Mutations in a minibinder designed against Holliday junction resolvase RuvC

Target, RuvC from Aurantimonadaceae: MRVLALDLATNSGVAIVDGDATIVCTSWPLLDGVRTSGRHAPPLDVRHVLAVQSLRNRLKRLIAIHRPDVVAVEREFGRGVGSRLLVALYTAGQEAAYDAGLPCLGVRLGDWRKHVHGSAGWTTDRYKDEAMRLVPDAPDADAAEATLIARYVSQTARSTPADAPSAKR

Starting minibinder, 73 residues: MSKEMKELLDKVDEFVETLEGKSQEEKLKLVREFIESQGYIVLSANFVAPDVISFQLDVDGDIITFPVVVGEE

Structure prediction before any mutation:
């Protein structure tokens, strides 16, 4: 089973895992190259649109190239509202999966961290340091954590039952 | 962002200043042609705000979102 895992933010973690193989381990700075001051800088709300557009285009290409079986997107716990940008990015990730006819799984932060690290109570810096130790070839912690999410989903996901609804069927 | 992309942004922003008074549709066409003239592949171009064009460039196999502020009207 090939898993595309996304940790969506202004620097989005992106990973594709197929069994024990890591196919993609990268991060996407969605606002890189966007001016933030001066007469050539777009307004903040426009910069958010640009980030969403960048994500949408990159995901479409990545899914077309690698053809994952499932898309896993990290979500914040509960029903709390994050920043407007983070909510929009999450929705864009779901859109990309559904447009490709793929299931989209919401992955809770605490669940994958408990599975991978044995704890959901560490500091942010400790989680990032440990992710870099576990995925030393990752270019940054966001890519490393996305890889760990992909491995978590690959290890804990079950085969879709034959009678279950599926975009593949 | 690479030094190359920063140089392109500066050139494009300078070029846009020569387009004052043109329609937004003409500005999009001329800016696209300018970016292509600099040797870049433009995958798509569309307004994301009245005064901002979002270009998607193919640079060495990567998609780069390249926004250009052209002014309104």
């Amino acid at each position: 089973m090939r898993v595309l895992a996304l940790d969506l933010a202004t620097n989005s973690g992106v990973a594709i895992v197929d069994g024990d193989a890591t196919i993609v381990c990268t991060s996407w700075p969605l606002l890189d190259g966007v001016r933030t001051s001066g007469r050539h800088a777009p307004p903040l709300d426009v910069r958010h649109v640009l980030a969403v557009q960048s994500l949408r285009n990159r995901l479409k290409r990545l899914i077309a190239i690698h053809r994952p079986d499932v898309v896993a997107v990290e979500r914040e716990f509960g029903r709390g509202v994050g920043s407007r940008l983070l909510v929009a990015l999450y929705t864009a990730g779901q859109e990309a999966a559904y447009d490709a006819g793929l299931p989209c799984l919401g992955v809770r932060l605490g669940d994958w961290r408990k599975h991978v690290h044995g704890s959901a109570g560490w500091t942010t810096d400790r989680y990032k340091d440990e992710a870099m130790r576990l995925v030393p070839d990752a270019p940054d912690a966001d890519a490393a954590e996305a890889t760990l999410i992909a491995r978590y989903v690959s290890q804990t996901a079950r085969s879709t039952p034959a009678d279950a609804p599926s975009a593949k069927r | 962002m690479s030094k190359e992309m920063k140089e392109l942004l500066d050139k494009v922003d300078e070029f846009v200043e020569t387009l004052e008074g043109k329609s937004q549709e003409e500005k999009l066409k001329l800016v696209r042609e300018f970016i292509e003239s600099q040797g870049y592949i433009v995958l798509s171009a569309n307004f994301v705000a009245p005064d901002v064009i979002s270009f998607q460039l193919d640079v060495d196999g990567d998609i780069i979102t390249f926004p250009v502020v052209v002014g309104e009207e």

The site comprised a target loop spanning Asp32 to Pro42 and a helical surface running from hydrophobic Val46 and Leu50 to basic Arg58 and Arg61. The binder's N-terminus and first helix met the loop, while its strands lay along the helical surface and also reached the loop. All structures and binding outcomes were computational estimates, and none was measured. Each variant carried one binder mutation and was compared with the incumbent, the best design up to that point.

The first variant had tyrosine in place of Asp58, a second-strand residue that grazed the target's Arg61. It was predicted to bind more weakly and was dropped. No reliable model of the complex emerged, but losing a negative charge near the arginine may have been costly.

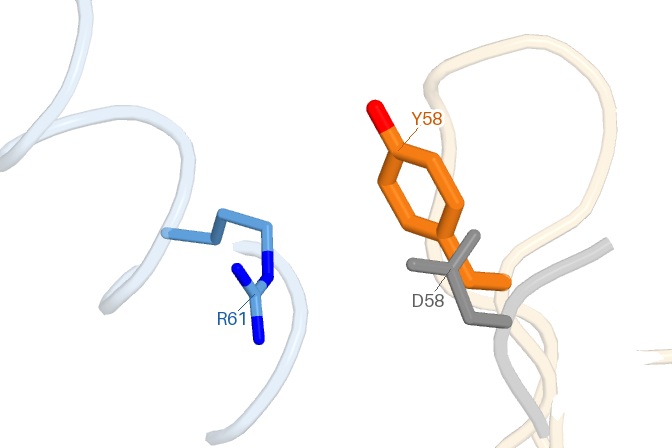
Tyrosine (orange) in place of the binder's Asp58 (gray), with the target's Arg61 in blue. Dashes in these pictures mark polar contacts in a single prediction; only those that persist from model to model count as bonds in the text.

Tryptophan in place of Asp58 changed the same marginal contact with target Arg61. This too was a poorer predicted binder, and it could not be placed with confidence. Both aromatics removed a charge and added bulk, so either effect could have been responsible.

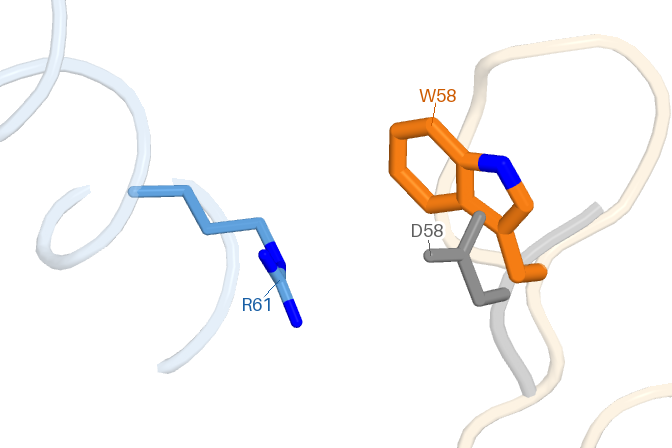
Tryptophan in place of binder Asp58, with target Arg61.

Serine was tried in place of Asp13, which reached from the first helix to form a salt bridge with target Arg35 and rest against target His40. Predicted binding weakened. The new arrangement was uncertain, although a short, neutral serine would be unable to preserve the charge pair.

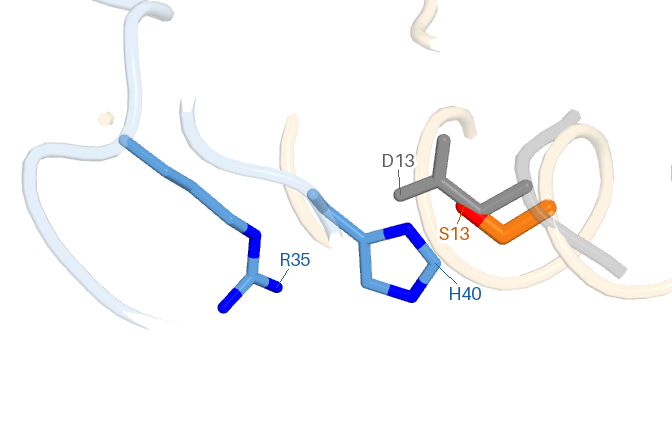
Serine in place of binder Asp13, with target Arg35 and His40.

Glutamate in place of Asp62 lengthened a third-strand side chain that only brushed target Arg61. Predicted binding was essentially unchanged, and the incumbent stayed. The glutamate made equally faint contact, consistent with a conservative exchange at the rim of the interface.

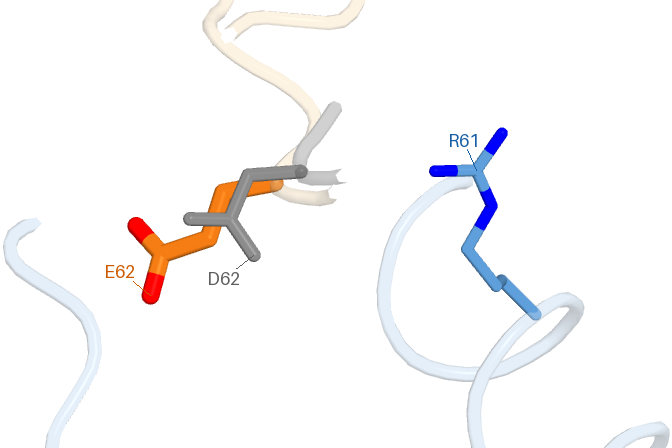
Glutamate in place of binder Asp62, with target Arg61.

The next variant carried glutamate in place of Gly61, a loop residue whose backbone hydrogen-bonded to the target's Arg61. It was a comparable predicted binder and was not kept. The glutamate merely skimmed that arginine, while binder Asp62 took up a backbone hydrogen bond to it and formed a salt bridge with target Arg58. The gains and the loss may have cancelled.

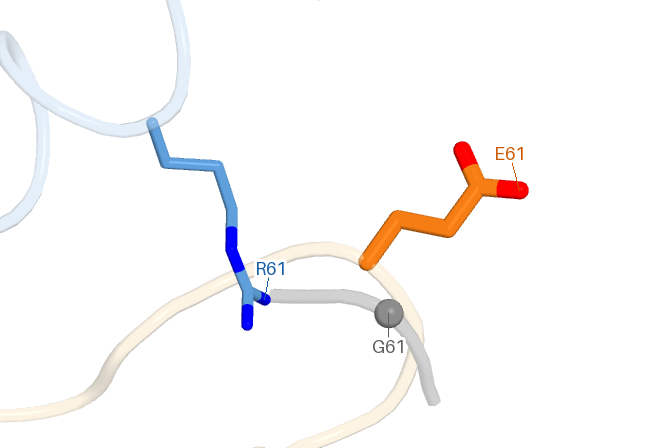
Glutamate in place of binder Gly61, with target Arg61.

Leucine in place of Met1 altered the N-terminal residue, which lay against target Asp32 and Gly33 and hydrogen-bonded through its backbone to the former. There was little difference in predicted binding, so methionine remained. Leucine kept the packing without the hydrogen bond, suggesting that this bond contributed little.

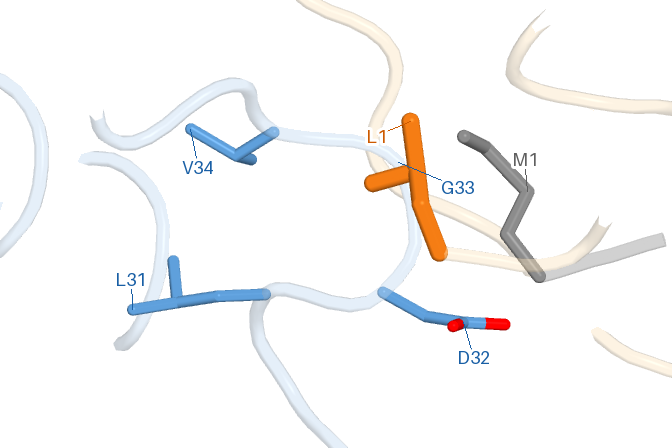
Leucine in place of binder Met1, with target Leu31, Asp32, Gly33 and Val34.

Asparagine was introduced in place of Leu9, a first-helix residue in slight contact with target Gly33 and Arg35. The variant was predicted to bind more tightly and became the incumbent. Asn9 settled against target Arg35, where a polar amide may have suited the charged surroundings better than leucine did. Elsewhere, binder Val52 reached target Pro42, the backbone of binder Ile63 hydrogen-bonded to target Arg58, and binder Thr65 shifted from target Ser54 to Leu50. Binder Asp10 lost its salt bridge with target Arg35.

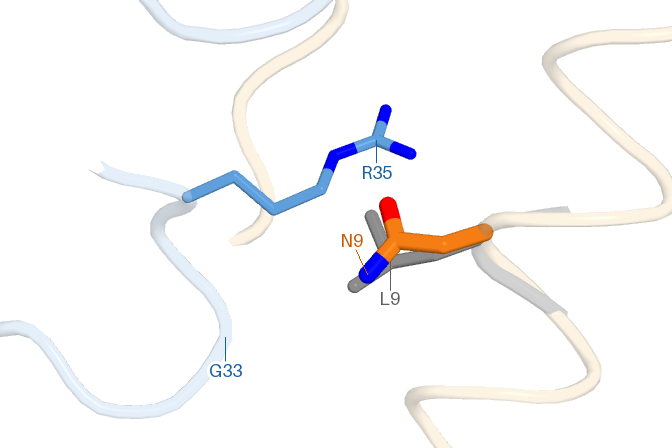
Asparagine in place of binder Leu9, with target Gly33 and Arg35.

Tyrosine in place of Ile63 enlarged a third-strand residue that sat against target Asn57, Arg58 and Arg61 and made the backbone hydrogen bond just described. The result was a poorer predicted binder, and isoleucine was retained. No dependable binding geometry was found; the ring may have been too large for the space among these side chains.

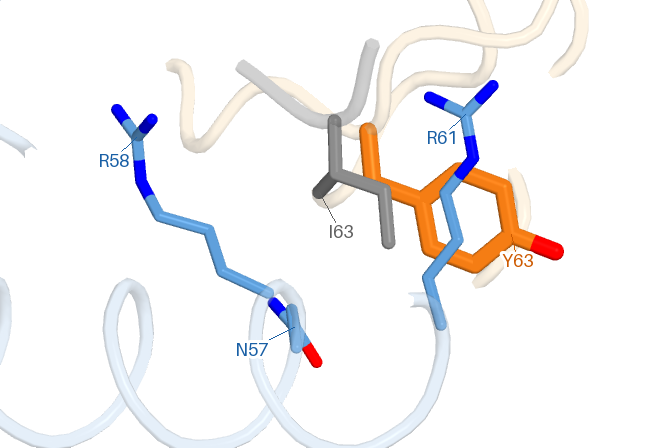
Tyrosine in place of binder Ile63, with target Asn57, Arg58 and Arg61.

Tyrosine was next put in place of Ser2, which lightly touched target Asp32 from the N-terminal loop. This variant was a better predicted binder, and the mutation was carried forward alongside Asn9. The tyrosine itself made no consistent contact with the target. Binder Pro67 gained packing against target Pro42, and binder Met1 lost its backbone hydrogen bond to target Asp32, but these changes did not clearly explain the gain.

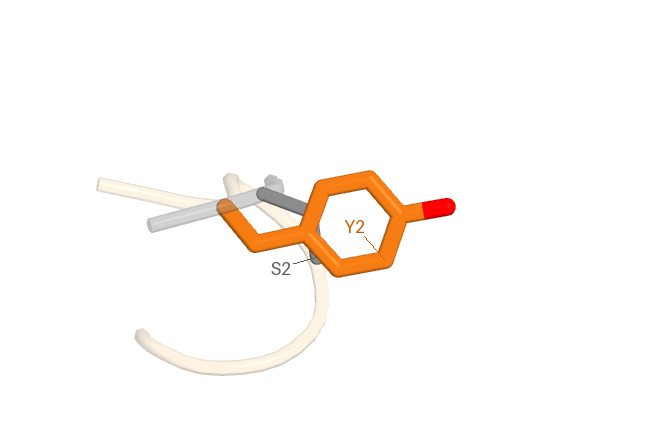
Tyrosine in place of binder Ser2, with no target residue near enough to be drawn.

Alanine in place of Pro67 changed a third-strand residue lying against target Val34, Pro42 and Leu50. The variant was predicted to bind far more tightly and took over as incumbent. Ala67 still met target Val34 and Leu50, and it added a main-chain hydrogen bond to the backbone of target Gly33. Proline lacks an amide hydrogen, so alanine probably supplied a donor that let the strand pair with the target loop. Binder Met5 also came to rest on target Asp32 and Gly33. The gain came even though binder Lys6 approached the like-charged target Arg35, and binder Val48 and Ile63 lost packing against target Val49 and Arg58, respectively.

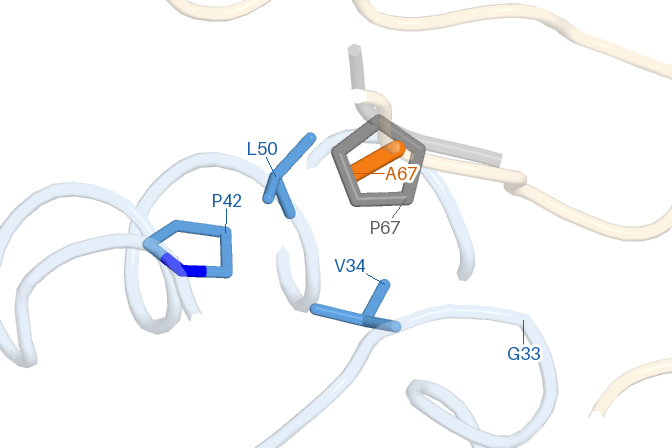
Alanine in place of binder Pro67, with target Gly33, Val34, Pro42 and Leu50.

Arginine in place of Asp10 reversed the charge of a first-helix residue that, in this incumbent, again formed a salt bridge with target Arg35. Weaker binding was predicted, and the aspartate stayed. Arg10 scarcely reached the target arginine, and binder Lys6 was no longer close to it. Exchanging an attractive charge for a repulsive one was the likely cause.

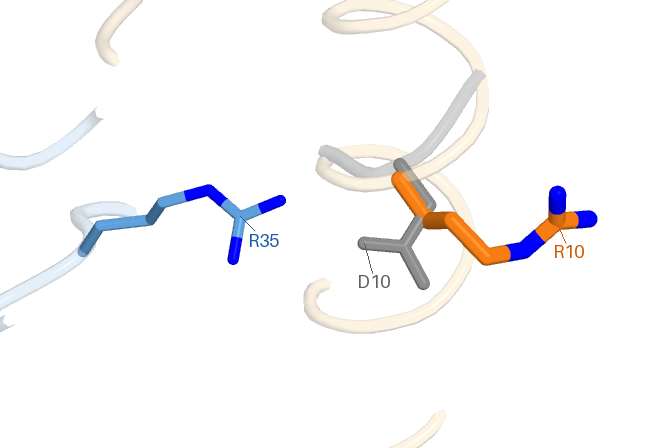
Arginine in place of binder Asp10, with target Arg35.

Another variant had tyrosine in place of Val48, a first-strand residue in glancing contact with target Val46, Leu50 and Gln53. It was a much poorer predicted binder and was discarded. The ring pressed against target Val49, Leu50 and Gln53, and binder Gln56 gained a hydrogen bond to that glutamine. Added contacts alone did not explain the loss, though the bulk may have disturbed how the sheet sat on the helical surface.

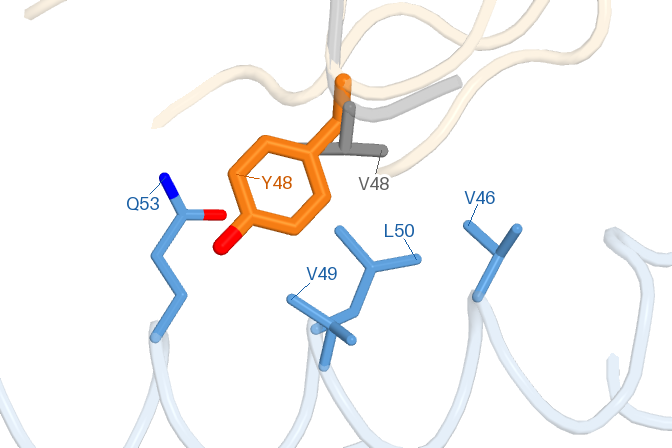
Tyrosine in place of binder Val48, with target Val46, Val49, Leu50 and Gln53.

Serine in place of Tyr2 restored the starting residue where the tyrosine now just brushed target Asp32. Predicted to bind more tightly, this variant became the incumbent. Ser2 hydrogen-bonded to that aspartate through both backbone and side chain, binder Met1 gained packing against target Val34 and Arg35, and binder Lys6 left the vicinity of that arginine. Since the opposite exchange had helped earlier, the preference here probably depended on context, with Ala67 the only intervening mutation.

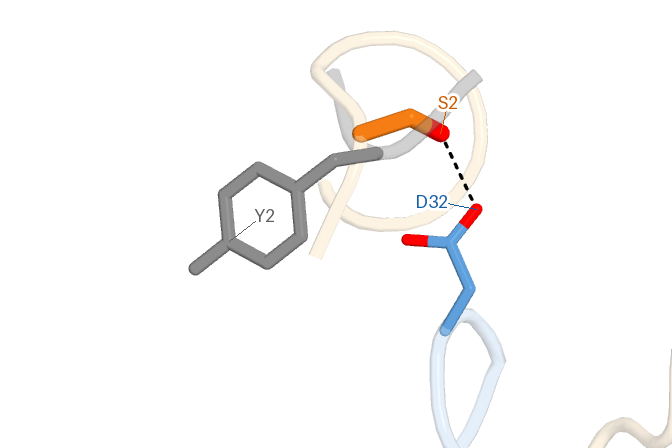
Serine in place of binder Tyr2, with target Asp32.

Phenylalanine was tested in place of Val48, which still only grazed target Val46, Leu50 and Gln53. The variant was predicted to bind far more weakly, so valine was kept. Like tyrosine, phenylalanine lay against target Val49, Leu50 and Gln53, and binder Gln56 hydrogen-bonded to that glutamine; binder Thr65 also lost its packing against target Leu50. The shared outcome pointed to aromatic bulk, more than the tyrosine hydroxyl, as the likely problem.

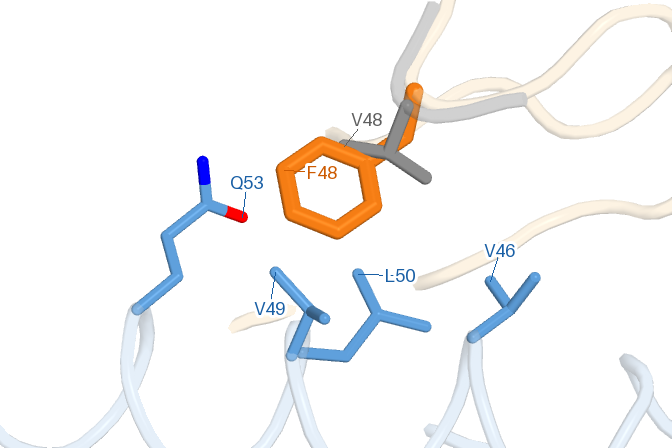
Phenylalanine in place of binder Val48, with target Val46, Val49, Leu50 and Gln53.

Glutamine in place of Met1 put a polar side chain where methionine contacted target Asp32, Val34 and Arg35. Predicted binding was about the same, and the incumbent stood. Gln1 lay along target Gly33, Val34 and Arg35 and hydrogen-bonded to the glycine's backbone. Binder Ser2 traded its earlier bonds to target Asp32 for one between backbones, and binder Lys6 again neared target Arg35, possibly offsetting any gain.

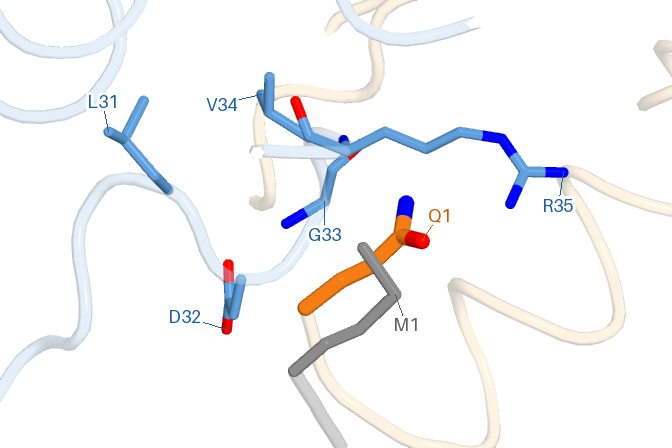
Glutamine in place of binder Met1, with target Leu31 through Arg35.

The best design overall had asparagine in place of Leu9 and alanine in place of Pro67, with position 2 returned to serine. It was a far better predicted binder than the starting design, and its interface was modelled with confidence.

Final design: MSKEMKELNDKVDEFVETLEGKSQEEKLKLVREFIESQGYIVLSANFVAPDVISFQLDVDGDIITFAVVVGEE

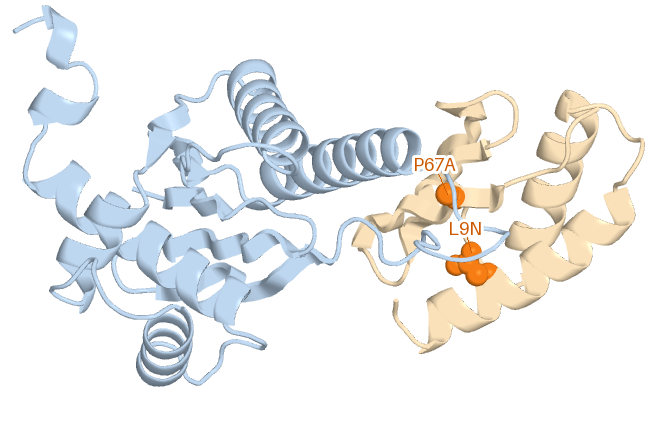
The final complex, with the target in pale blue, the binder in pale orange and side chains differing from the start as orange spheres.

Taken together, the predictions favored a binder strand able to hydrogen-bond to the backbone of target Gly33, with alanine preferred over proline at binder position 67. Around target Arg35 they favored a polar, acidic helix face made of binder Asn9, Asp10 and Asp13. Near target Arg61 they preferred binder Asp58, which formed a salt bridge with it in the final model, and the aliphatic Ile63. With Ala67 present, serine at binder position 2 suited target Asp32. Binder Val52, Thr65, Phe66 and Val69 supplied further packing, and binder Ser54 and Gln56 hydrogen-bonded to target Gln53 and Asn57, respectively, although none of these was varied. The mutations tried at binder positions 1, 61 and 62 made little difference. The predictions disfavored removing the acids at binder positions 10, 13 and 58, and placing aromatic rings at 58, 63 and especially 48, where more contact came with much weaker predicted binding.